Fitting a nanobody to the exposed helix of a response regulator

An exposed row of aromatic and aliphatic side chains offers a binder plenty of greasy surface, but covering it also risks cutting the neighboring polar groups off from water. That was the problem posed by this site on a Pelagibacterium response regulator, where a partly hydrophobic helix lay beside a strand, a short polar loop and a second helix. The binder was a nanobody of 122 residues.

Target sequence, possibly one domain of the protein: MNVHYLPADAPILIIDDEFLVLWMLQDELQRLGFRSIHTASNVDSSLALVNDREFSFAFLDVNLGEQKSFPIAKVLQERGIPFAFVTGYGRAGLEGKFEETAVLHKPVSRAAIDEVVAIAH

Starting nanobody: QVQLVESGGGLVQAGGSLRLSCAASGSDFIINLMGWYRQAPGKQRELVAVIQIPGKAIYADSVEGRSTISSDNAKNTVYLQLSSLKPEDTAVYYCNAFVSSLRDPGLVDGYWGQGTQVTVSS

The predicted pose of the binder on its target:
């Protein structure tokens, strides 16, 4: 396995407006050993979190209610913070944007999480 | 600040039933989702059931058909009814909740209770 993956105390951000998805992804990350997991469910709260602190990785749903998560993704790119999109419909929801960004298909496996976190070094 | 307190554990004979309660206390919060986990000696913590509030419940295979999770939103309390108990159900049961403040509902925080012991004798 790649030796560049994140330490257990690395702060991870999860953004999704579906609370069951937030819970399930947090559970998988905790099983992988991550201890600093931060969650938000809308664009405004997510931007506030990102502006307040640094994250080592982020998982973003594409749709947060009627808004896209693209403003958050743009801030993460500008700060060089690695992230992946989490979606039920693949890259089609990205509308041709963020073509270099990893996309995880829901439901997200533990192996898929480990792969994208390891690549983000 | 939100605190979660479990109750309803104890000693029960195999084939019996227990109702576990998890009460959330604090000010200016909404419980979005609550789950029950359990940890037997020498084992990893495992999911038992989770419920969205409001919404649907999901159960682990090991308790499906033998458990019901429900909520009383007026009391900020979630219940786990366990029936047809087996000795392998012996564990400390923990509740876990995703909570939002009323002032910033998009900011979600996770909380854990201290646990309640369930012991099923054969």
């Amino acid at each position: 396995m790649n030796v560049h993956y994140l330490p257990a105390d690395a702060p991870i951000l999860i953004i999704d407006d579906e609370f069951l998805v937030l819970w399930m992804l947090q559970d998988e990350l905790q099983r992988l050993g991550f201890r600093s997991i931060h969650t938000a469910s809308n664009v405004d709260s997510s931007l506030a979190l990102v502006n307040d602190r640094e994250f080592s990785f982020a998982f973003l749903d594409v749709n947060l209610g009627e808004q896209k998560s693209f403003p958050i993704a743009k801030v993460l790119q500008e700060r060089g913070i690695p992230f992946a999109f989490v979606t039920g419909y693949g890259r089609a929801g990205l509308e041709g944007k963020f073509e270099e960004t990893a996309v995880l298909h829901k439901p997200v496996s533990r192996a898929a999480i480990d792969e994208v976190v390891a690549i983000a070094h | 600040q939100v605190q979660l307190v479990e109750s309803g554990g104890g000693l029960v004979q195999a084939g019996g039933s227990l109702r576990l309660s998890c009460a959330a206390s604090g000010s200016d919060f909404i419980i979005n989702l609550m789950g029950w986990y359990r940890q037997a000696p020498g084992k990893q913590r495992e999911l038992v059931a989770v419920i969205q509030i409001p919404g649907k419940a999901i159960y682990a295979d090991s308790v499906e058909g033998r458990s019901t999770i429900s909520s009383d939103n007026a009391k900020n309390t979630v219940y786990l009814q366990l029936s047809s108990l087996k000795p392998e159900d012996t564990a400390v049961y923990y509740c876990n909740a995703f909570v939002s403040s009323l002032r910033d509902p998009g900011l979600v925080d996770g909380y854990w209770g201290q646990g309640t012991q369930v012991t099923v004798s054969s």

Residues are numbered sequentially along each chain, without an antibody numbering scheme. All the structures and binding outcomes here were computed, and none was measured.

At the start, the nanobody's CDR1, CDR2 and framework covered F19, L20 and W23 on the target's first helix. CDR3 ran from that helix along the strand at target T39 to S41, S45 and L49. A script chose the mutations, and each mutant was compared with the parent sequence, meaning the best design up to that point. Mutations always refer to the nanobody.

G106->Y, in CDR3, was predicted to be strongly deleterious. The glycine had used its backbone to hydrogen bond with target S41, including a link between the two main chains. With tyrosine there, the complex could not be modelled reliably. Glycine allows close approaches and unusual backbone angles, and the ring may have been incompatible with either.

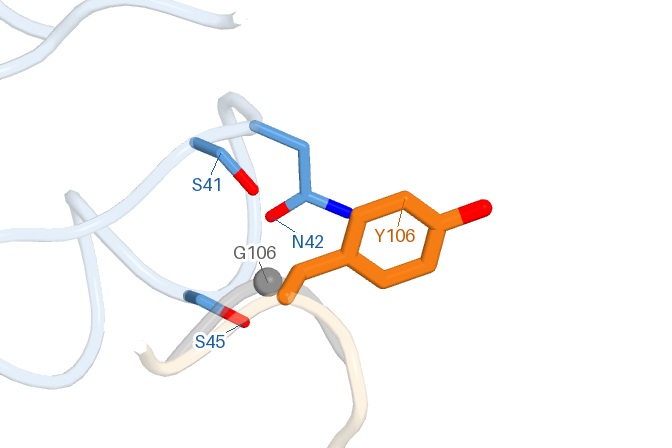
G106->Y beside target S41, N42 and S45, with the old residue in gray, the new one in orange and target residues in blue. These views use one predicted model apiece and draw its polar contacts as dashes; the discussion ignores those that don't recur across predictions.

Next door, L107->Y was predicted to impair binding. Both leucine and tyrosine rested against L49 on the target's second helix, so the contacts did not explain the loss. A flat ring with a polar tip may simply have suited that aliphatic surface less well.

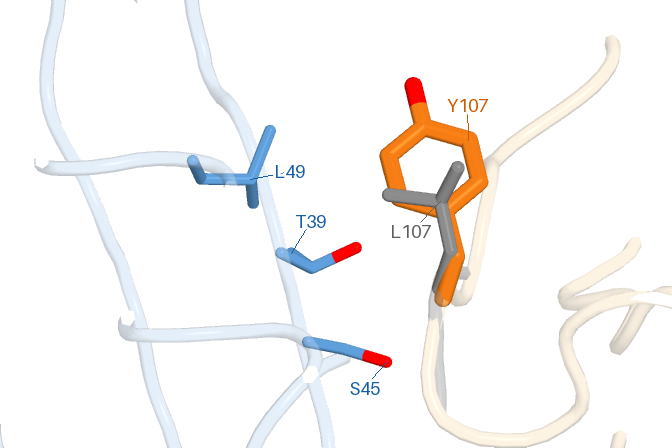
L107->Y with target T39, S45 and L49.

Combining G106->N with L107->W was predicted to be highly deleterious. The parent's hydrogen bonds to target S41 and its contact with L49 gave way to a complex too uncertain to interpret. Either mutation could have been responsible, and the starting sequence remained the parent.

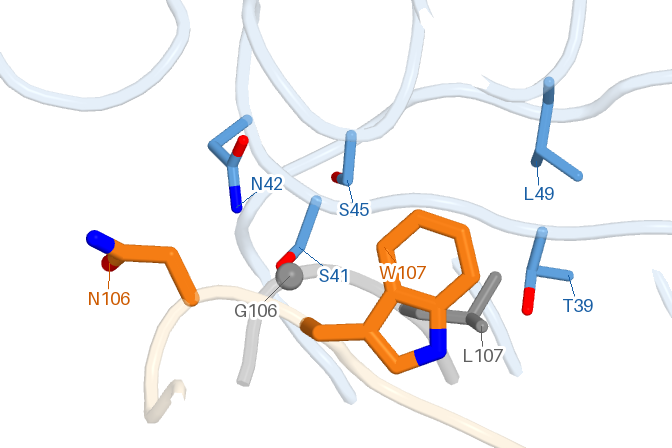
G106->N and L107->W with target T39, S41, N42, S45 and L49.

F98->M, also in CDR3, was predicted to improve binding. Phenylalanine had lain against target L22, W23 and Q26. Methionine kept L22 and W23 but dropped Q26, and nanobody L33 lost touch with target F19. The lost contacts could not account for a gain, though a flexible hydrophobic chain may have fitted the helix more comfortably than a rigid ring. This mutant became the parent sequence.

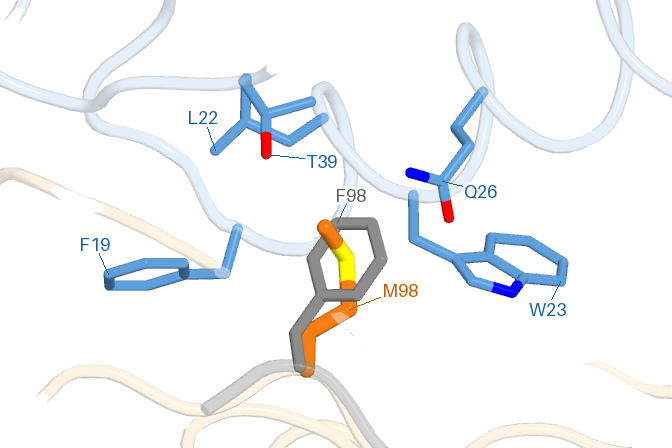
F98->M with target F19, L22, W23, Q26 and T39.

In CDR1, N32->H was predicted to be beneficial and was carried forward. Histidine met target F19, as asparagine had, and the neighboring nanobody L33 regained its own contact with F19. An imidazole ring offers a broader face than an amide, which plausibly helped the loop settle around the phenylalanine.

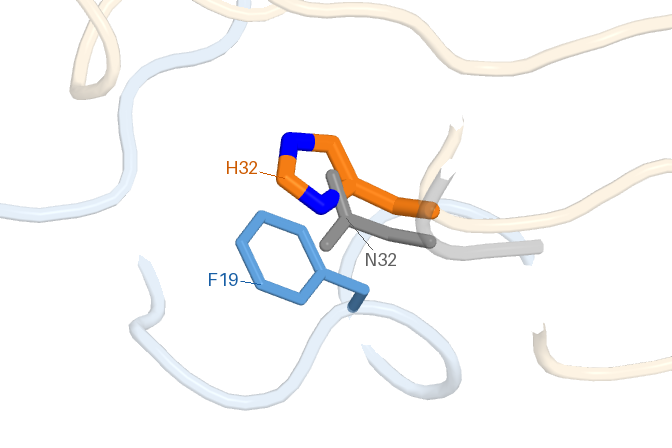
N32->H beside target F19.

The CDR2 mutation I58->K was predicted to be deleterious. Isoleucine had helped cover target L20, whereas lysine left it and only grazed M24. The likely cost was trading a hydrophobic contact for a charged group with no evident partner.

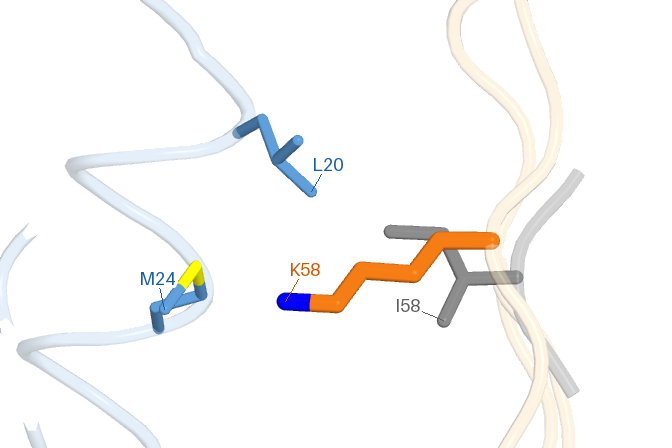
I58->K with target L20 and M24.

G106->K was predicted to impair binding severely. The glycine's main-chain hydrogen bond with target S41 was present in the parent, but no trustworthy arrangement emerged for the mutant. Since lysine is flexible and fared as poorly as tyrosine, the trouble seemed to go beyond the rigidity of a ring.

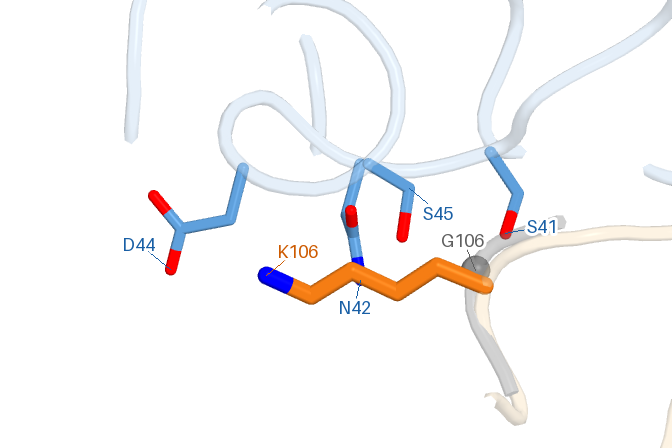
G106->K, laid onto the parent's pose, with target S41, N42, D44 and S45.

V50->I, in CDR2, was predicted to be neutral, and valine stayed. Each side chain sat against target W23. There was apparently room for an extra carbon beside the indole, but little to gain from it.

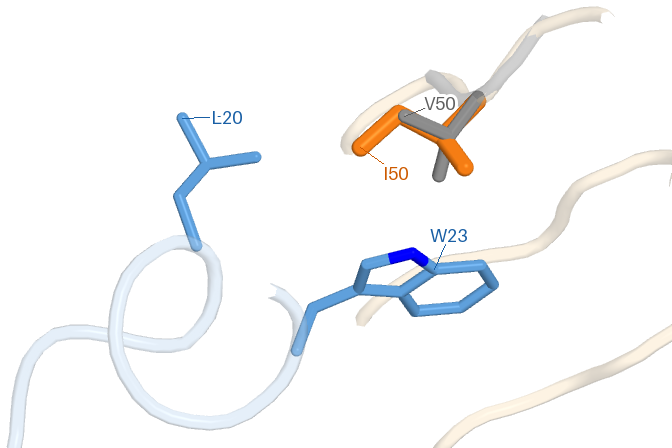
V50->I with target L20 and W23.

Together, the CDR3 mutations V108->I and G110->T were predicted to improve binding. Valine had touched target F19, L22 and T39. Isoleucine gave up L22, kept the others and reached A40 and S41, while preserving the backbone hydrogen bonds to T39. At position 110, where glycine had made no lasting contact, threonine formed a hydrogen bond with target Q26, and nanobody M98 also came into contact with that glutamine. Fuller coverage of the strand and a polar partner for Q26 were both plausible contributors, but their shares could not be separated. Both mutations entered the parent sequence.

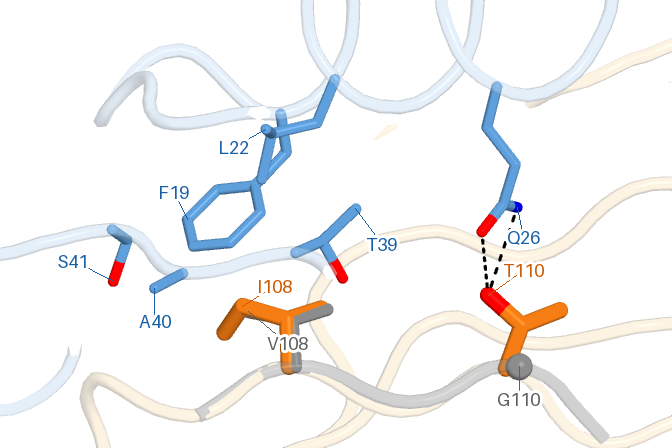
V108->I and G110->T with target F19, L22, Q26, T39, A40 and S41.

Back in CDR1, I31->V was predicted to have no appreciable effect and was not kept. Neither residue engaged the target consistently, so removing a carbon here probably left the interface much as it was.

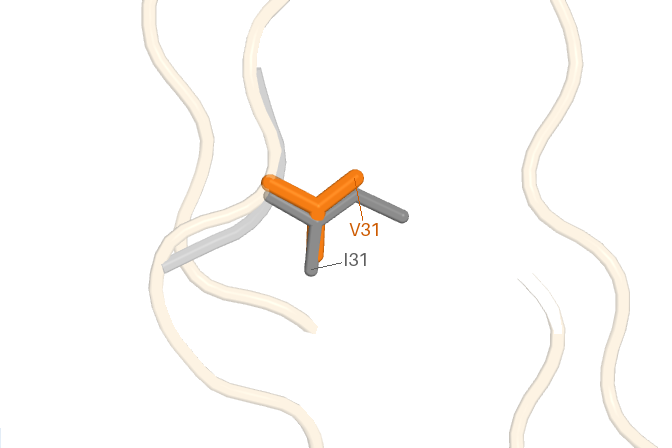
I31->V, with no target residue close enough to be drawn.

The pair I30->R and I58->V was predicted to be neutral, leaving the parent unchanged. Position 30 in CDR1 made no persistent contact as either isoleucine or arginine. At position 58, the shorter valine only brushed target L20, which isoleucine had met more fully. Any cost of that looser contact was apparently small or offset.

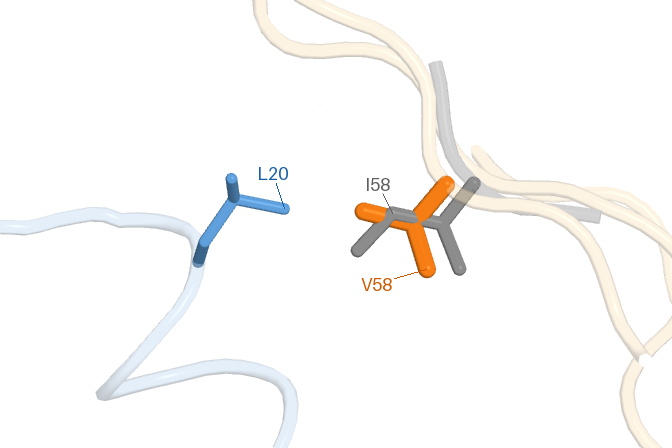
I58->V, from the double mutant, beside target L20.

L107->T with T110->G was predicted to be deleterious. Leucine had contacted target L49 and made a backbone hydrogen bond to S45, while threonine made only glancing contact with T39 and S45. Restoring glycine at 110 removed the hydrogen bond to target Q26, and nanobody L33 lost F19 as well. Both hydrophobic and polar contacts disappeared, so the loss could not be assigned to one mutation.

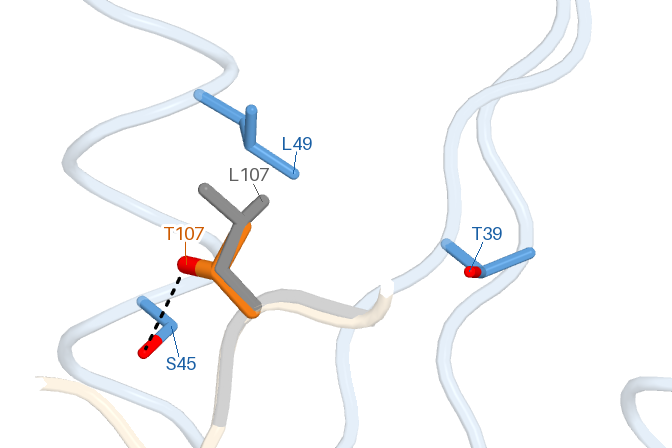
L107->T with target T39, S45 and L49.

On its own, I58->V was predicted to be neutral, and isoleucine was retained. This time valine lay against target L20 much as isoleucine did. Set beside the lysine result, this suggested that hydrophobic character mattered more here than exact length. It also implied that I30->R had done little in the earlier pair.

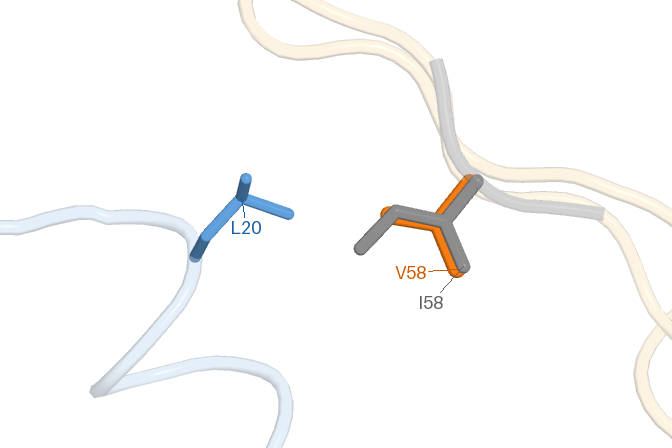
I58->V alone, beside target L20.

Tried again in the newer parent, G106->K was predicted to be strongly deleterious. Lysine touched target N42, D44 and S45 and formed a salt bridge with D44, but the main-chain hydrogen bond to S41 was gone. Elsewhere, nanobody D104 lost its hydrogen bond to target S45, nanobody K56 left L20, and M98 exchanged Q26 for F19. Making room for the side chain seemed to disturb the wider interface, and an exposed salt bridge, which competes with water, evidently did not compensate.

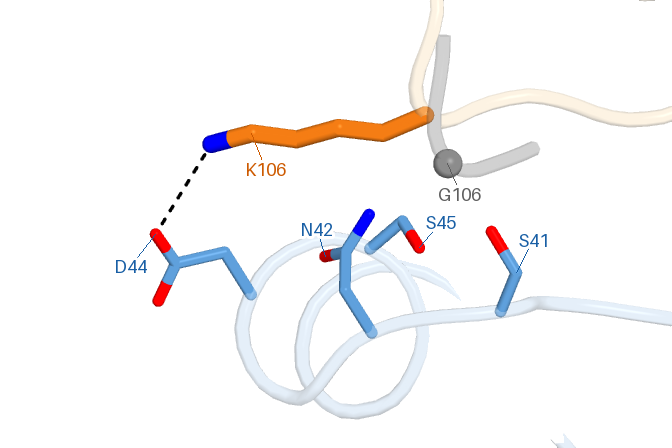
G106->K with target S41, N42, D44 and S45.

H32->P with T110->I was predicted to impair binding. Proline still touched target F19, but isoleucine replaced the hydrogen bond to Q26 with a nonpolar contact. Nanobody M98 lost Q26, while I108 gained target L22. The missing hydroxyl may have mattered, as may the loss of histidine's ring or proline's constraint on CDR1. The pair did not distinguish these possibilities.

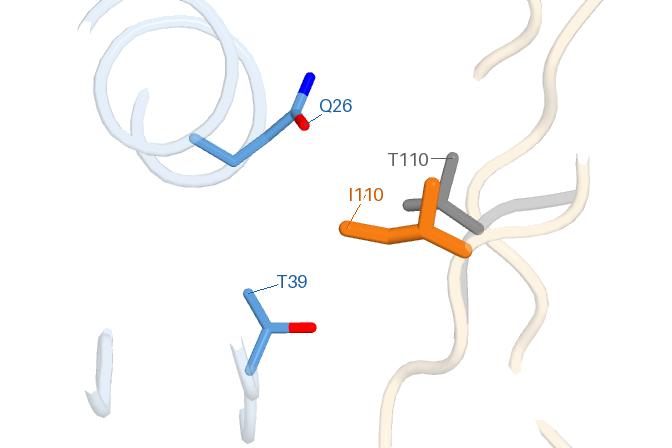
T110->I with target Q26 and T39.

The best design overall carried N32->H, F98->M, V108->I and G110->T. It was predicted to improve binding greatly over the starting nanobody, and its interface was modelled with confidence.

Final nanobody: QVQLVESGGGLVQAGGSLRLSCAASGSDFIIHLMGWYRQAPGKQRELVAVIQIPGKAIYADSVEGRSTISSDNAKNTVYLQLSSLKPEDTAVYYCNAMVSSLRDPGLIDTYWGQGTQVTVSS

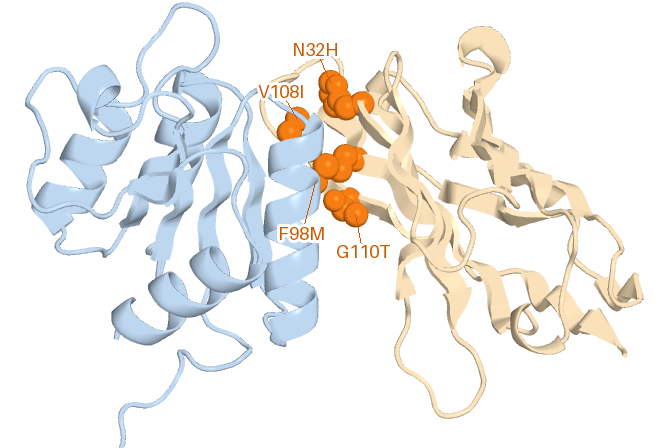
The final complex, with the target in pale blue, the nanobody in pale orange and the side chains that differ from the start as orange spheres.

For this target, the predictions favored a largely hydrophobic cover over the first helix. Target W23 was surrounded by nanobody L33, L47, V50 and M98, with a hydrogen bond from Y37. Methionine was preferred to phenylalanine at 98, and histidine to asparagine at 32, opposite target F19. Facing target L20, position 58 suited a branched hydrophobic residue, either isoleucine or valine.

Along the strand and loop, the predictions favored keeping CDR3's backbone hydrogen bonds to target T39 and S41, with glycine at 106 and leucine at 107 against target L49. Isoleucine at 108 and threonine at 110, the latter hydrogen bonding to target Q26, were supported as a pair. Positions 30 and 31 appeared tolerant of the changes tried. The changes to avoid were lysine at 58, tyrosine at 107 and, above all, replacing G106, even with a side chain that could form a salt bridge.